Interviewer: What surface does this minibinder cover?

Designer: An arginine-rich pocket and the neighbouring loops and helix on phosphohistidine phosphatase from Urinicoccus. The structures and binding effects are all computed, not measured, and may be mistaken.

Interviewer: The target sequence is MILYLIRHGKTVDFDEKGRPLGDKGRYVSQEGLEELRESFESLKEEIQGEECRIFTSPYYRTRQTAKVLQEVLGLPVEVKTFKEVTQAFYLKECLDEVREKIVCVISHEPYISQMIWDLTKRNERVPMGSIHKIEIDQ

The 66-residue binder starts as SLEEIAAFLLKANADEVPGHLVYHAVQGLKELADRGNKRALEILREAARNPEVDSDFRDAIRTVLQ

How do they meet?

Designer: Binder D54 and D56, around the start of helix 4, both pair with target R7, and D56 also reaches target R26 and R61. Helix 2 lies against target P110, S113 and Q114, and the loop before it follows target N123 and R125.

Interviewer: The first round tries H20→N/D54→E. What happens?

Designer: The pair is predicted to be beneficial and becomes the template, the design that further substitutions build on. In helix 2, N20 keeps histidine's hydrogen bond to target N123 and adds one from its backbone to target S113. In the loop, the longer E54 retains the salt bridge to target R7. This round alone cannot divide the credit.

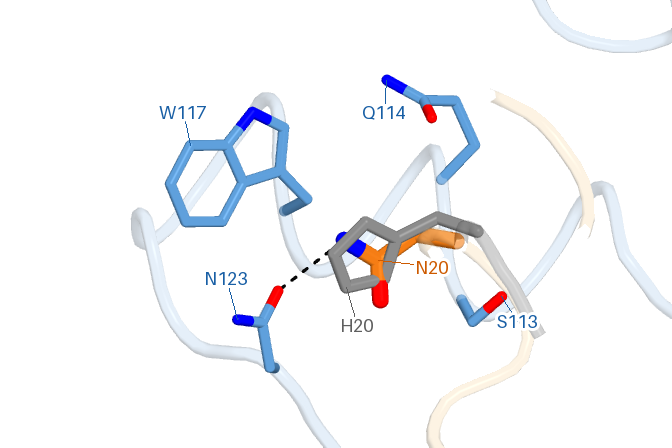
H20→N beside target S113, Q114, W117 and N123, with the old side chain gray, the new one orange and target residues blue. Throughout, dashed lines are the polar contacts of just the one model drawn; the discussion ignores those that don't recur across predictions.

Interviewer: What about E54→P/D56→E?

Designer: That is a large predicted loss. Proline cannot pair with target R7. E56 still bridges to target R7 and R26, but lacks aspartate's links to target R61, H8 and E109. Either substitution could be responsible, and neither is kept.

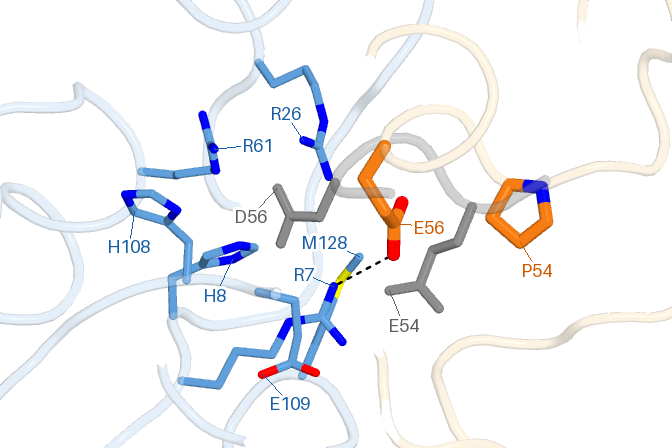
E54→P/D56→E near target R7, H8, R26 and R61.

Interviewer: And E31→R/T63→I?

Designer: Together they are expected to help, and both enter the template. Position 31, in helix 2, has no lasting contact before or after, while I63, in helix 4, only brushes target Y111. The contacts don't explain the gain.

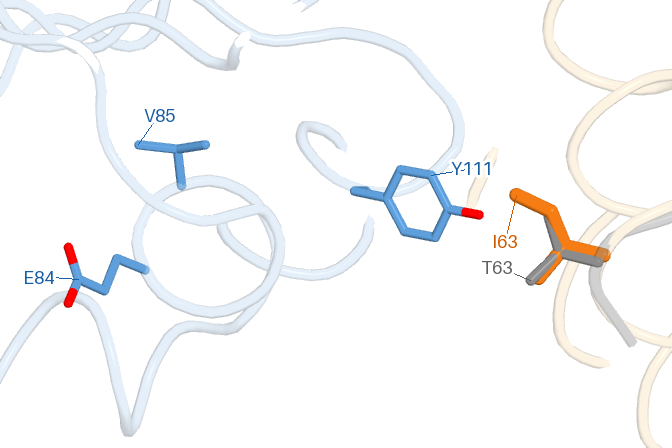
T63→I with target E84, V85 and Y111.

Interviewer: How does L10→G fare?

Designer: It brings a predicted gain and is carried forward. Neither residue engages the target from this helix 1 position, and glycine usually weakens helices, so the reason is unclear.

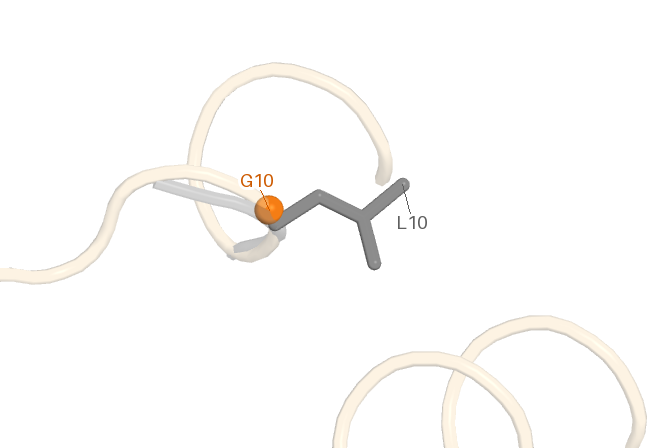
L10→G, with no target residue near enough to draw.

Interviewer: What comes of V17→L/E54→Y?

Designer: The design is predicted to bind far more weakly. Tyrosine lies against target R7 and M128 and hydrogen-bonds to the arginine, but the charge pairing is gone. In the loop before helix 2, L17 loses valine's faint contact with target R125, and binder E16 and P18 lose contacts too. Both regions may contribute.

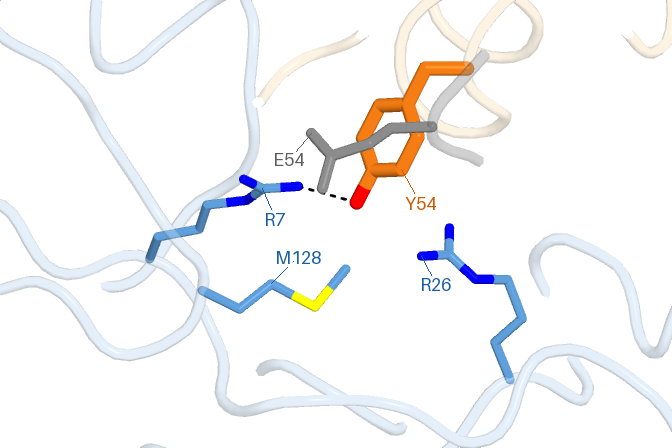
E54→Y beside target R7, R26 and M128.

Interviewer: And D15→W/G19→S?

Designer: These are expected to hurt badly. W15 gives up aspartate's light contact with target R125 and P127. At the start of helix 2, G19 makes backbone hydrogen bonds to target E109 and S113, whereas serine bonds only to E109. Such a close approach may leave little room for a side chain.

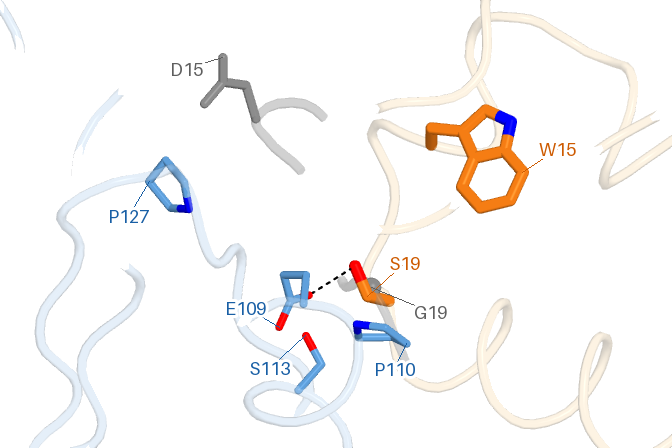
D15→W/G19→S with target E109, P110, S113 and P127.

Interviewer: What does P18→S do?

Designer: It is predicted to be deleterious. The loop proline rests against target N123, E124 and R125. Serine keeps the N123 contact and hydrogen-bonds to the E124 backbone, but leaves R125, while binder H24 loses its bond to target Q114. Proline's rigid ring probably helps seat this stretch.

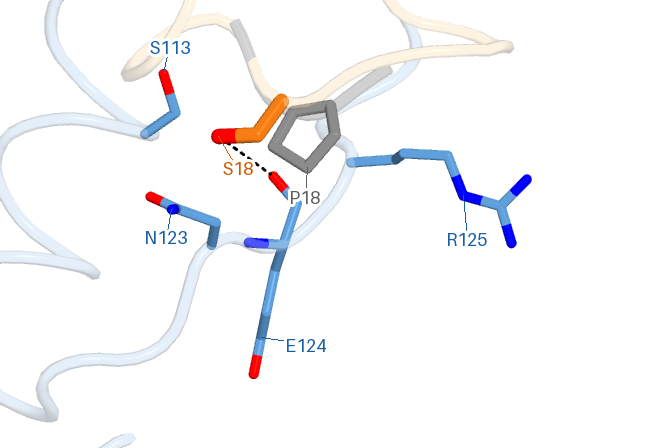
P18→S beside target N123, E124 and R125.

Interviewer: What about S55→Y?

Designer: It is predicted to destabilize the complex greatly. In helix 4, serine hydrogen-bonds to target D13. Tyrosine trades that bond for contact across target D13, F14 and R26, and binder D56 loses its bond to target H8. The bulky ring may shift the binder.

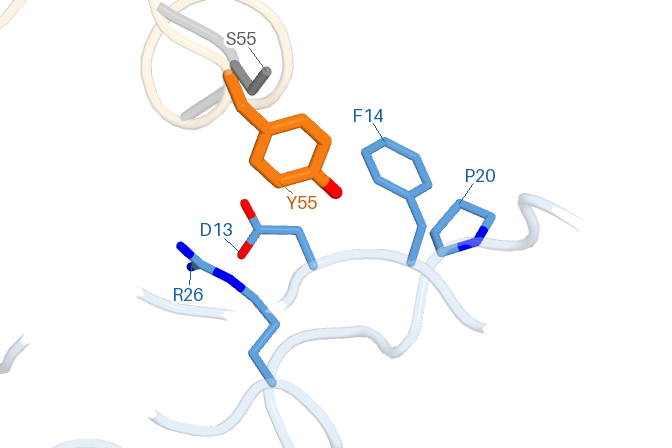
S55→Y near target D13, F14 and R26, with the old binder laid onto the new pose.

Interviewer: How about N20→D?

Designer: The predicted loss is large. Aspartate still bonds to target N123, but loses the backbone bond to target S113 and contact with target Q114. The preceding binder loop also releases target R125. Since the shapes are so similar, the added charge is the likely problem.

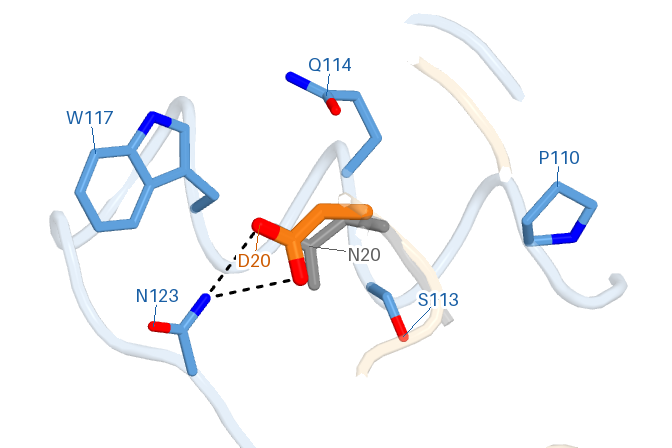
N20→D with target S113, Q114, W117 and N123.

Interviewer: And A14→G/E54→D?

Designer: That combination is expected to hurt. Loop residue G14 replaces alanine's glancing contacts with a backbone-to-backbone hydrogen bond to target V126, and D54 still pairs with target R7. However, binder G19 and N20 lose backbone bonds to target E109 and S113, respectively.

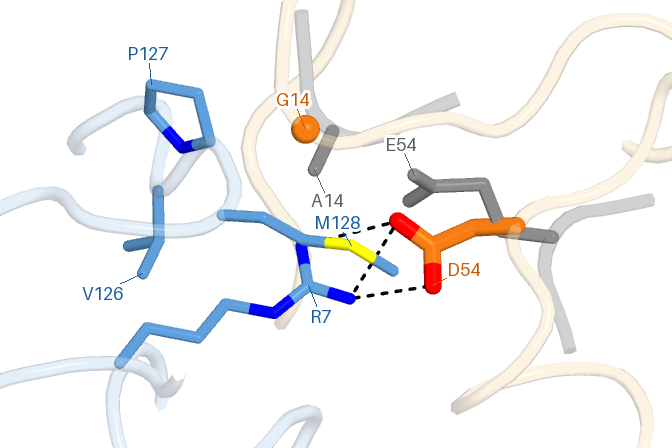
A14→G/E54→D near target R7, V126, P127 and M128.

Interviewer: What does E54→D do alone?

Designer: It is predicted to be strongly deleterious. The salt bridge to target R7 survives and neighbouring binder residues gain hydrogen bonds, so the contacts offer no clear cause. Glutamate's reach may allow better geometry. The result suggests that E54 helped in the first round, and that G14 softened the previous loss.

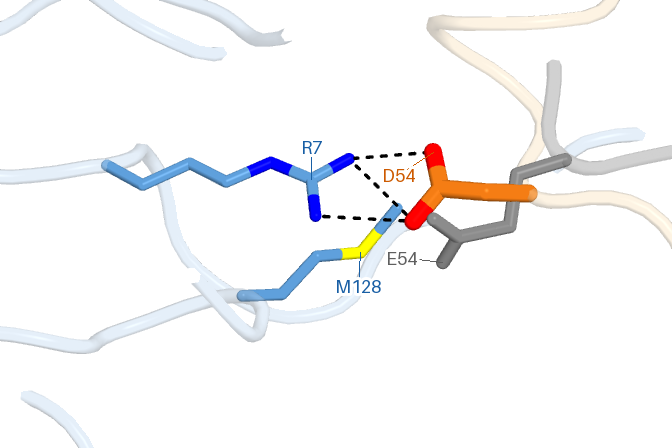
E54→D beside target R7 and M128.

Interviewer: What happens with F57→Y/A60→L?

Designer: Much weaker binding is predicted. Both sit in helix 4, facing target P110. Tyrosine keeps the ring contacts and adds a hydrogen bond to target E109, but leucine only grazes P110, where alanine sat snugly. Crowding or burial of the hydroxyl could be the cost.

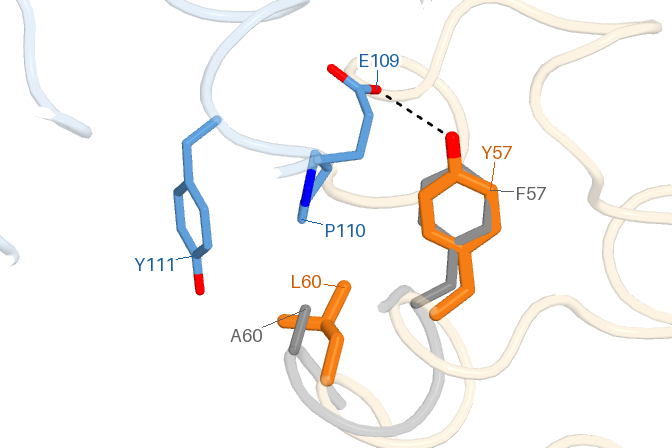
F57→Y/A60→L with target E109, P110 and Y111.

Interviewer: And N20→L/A60→L?

Designer: This is also a large predicted loss. L20 touches target Q114, W117 and N123 but lacks asparagine's hydrogen bonds. L60 does rest on target P110 here, while binder F57 loses that contact, hinting at competition for space. Neither leucine can be blamed alone.

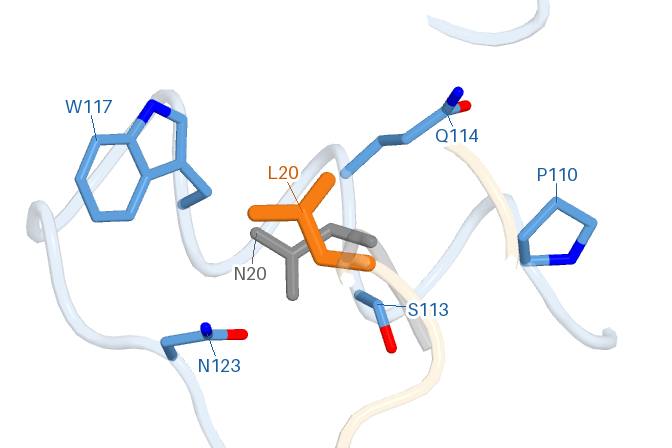
N20→L beside target S113, Q114, W117 and N123.

Interviewer: How does D56→E fare by itself?

Designer: It is predicted to be neutral, so the template keeps D56. Glutamate holds the salt bridges to target R7 and R61, loses the one to target R26, and adds hydrogen bonds to target H108 and the E109 backbone. It also escapes the like charge of target D23. These changes may cancel, which points to proline as the main problem in E54→P/D56→E.

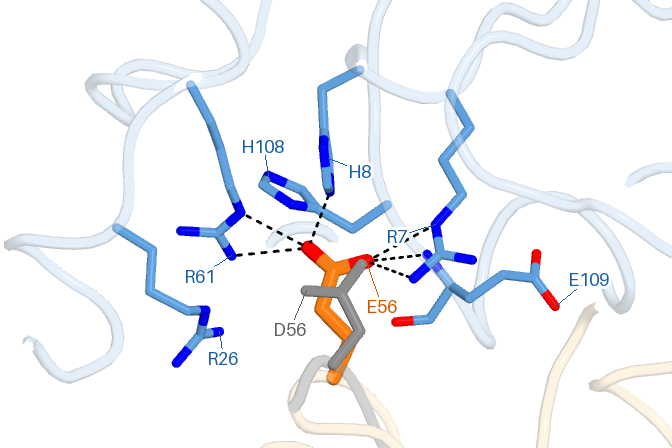
D56→E among target R7, H8, R26, R61, H108 and E109.

Interviewer: What about E16→R/D56→H?

Designer: They are predicted to destabilize the complex severely. Histidine hydrogen-bonds to target R7 but forms none of aspartate's salt bridges, and loop residue R16 loses the backbone bond to target R125. Removing an acid from among the arginines is a plausible cause, though not an isolated one.

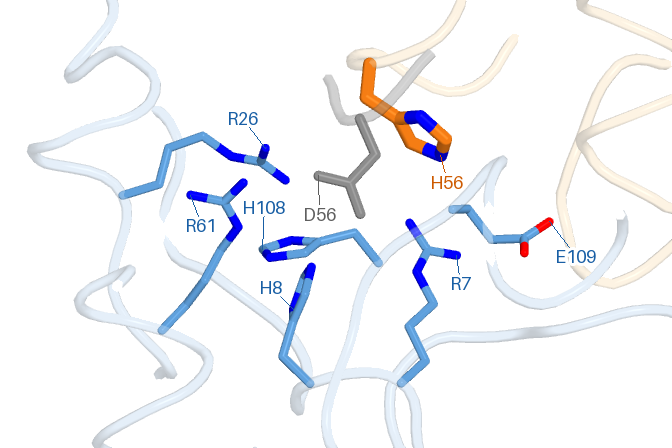
D56→H among target R7, H8, R26 and R61.

Interviewer: And E16→L?

Designer: Little change is expected, and E16 stays. Leucine only skims target R125, without the backbone bond, while binder Y23 gains contact with target Q114. That bond appears dispensable, adding to the suspicion on H56 in the previous round.

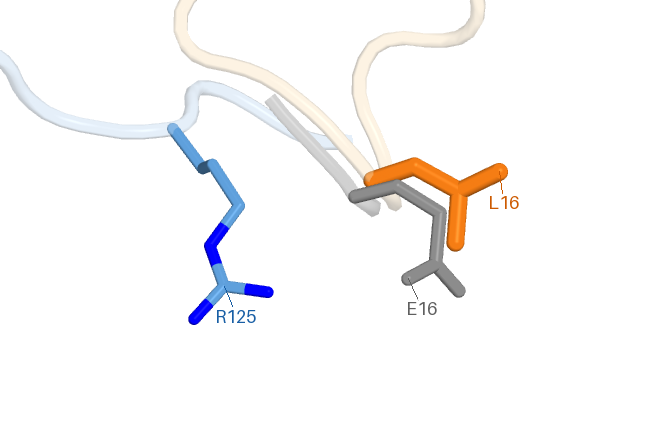
E16→L beside target R125.

Interviewer: What comes of A14→V/E54→L?

Designer: The pair is expected to hurt greatly. V14 makes only light contacts, as alanine did, but L54 no longer engages target R7. Binder P18 also comes away from target N123, E124 and R125. The missing salt bridge probably matters, although valine may disturb its own loop.

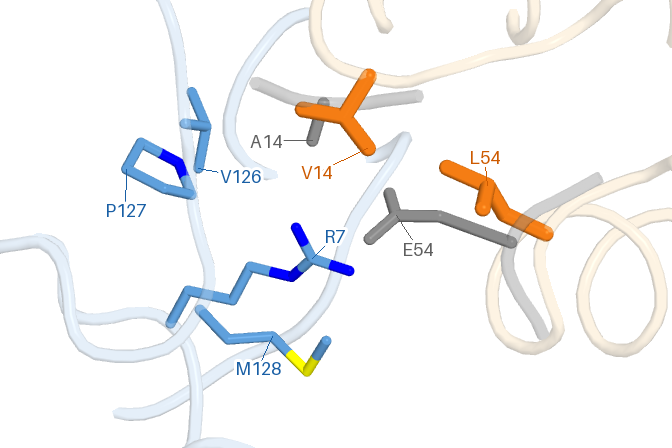
A14→V/E54→L near target R7, V126, P127 and M128.

Interviewer: Which design comes out best overall?

Designer: The template carrying L10→G/H20→N/E31→R/D54→E/T63→I, which is predicted to bind far more tightly than the start, with a confidently modelled interface. Its sequence is SLEEIAAFLGKANADEVPGNLVYHAVQGLKRLADRGNKRALEILREAARNPEVESDFRDAIRIVLQ

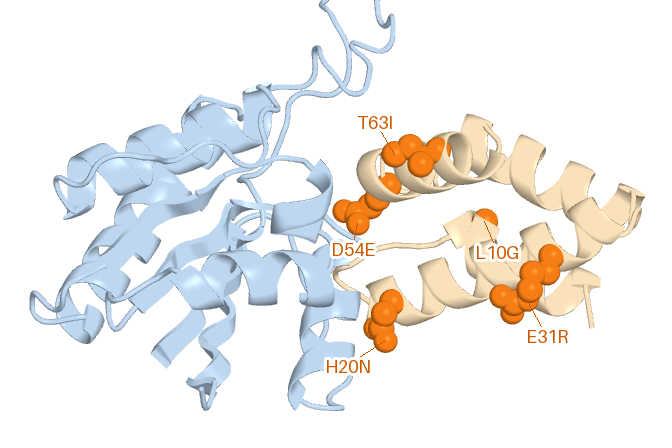
The final complex, with the target pale blue, the binder pale orange and side chains that differ from the start as orange spheres.

Interviewer: So what does this target want from a binder?

Designer: The predictions favor acids facing its arginines. Binder position 54 prefers glutamate against target R7, and even aspartate falls well short. Position 56 accepts either acid in the pocket formed by target R7, R26 and R61. Between them, a small serine suits target D13, while binder D59 also pairs with target R26.

Along the adjoining surface, they favor proline at binder position 18 and a neutral, hydrogen-bonding asparagine at 20. Binder G19 near target S113, and F57 and A60 around target P110, also look worth keeping, though that evidence comes from paired substitutions. Position 16 tolerates leucine.

The changes to avoid are removing either acid at 54 and 56, placing a negative charge at 20, and adding bulk at 55 or, less certainly, at 19 and 60.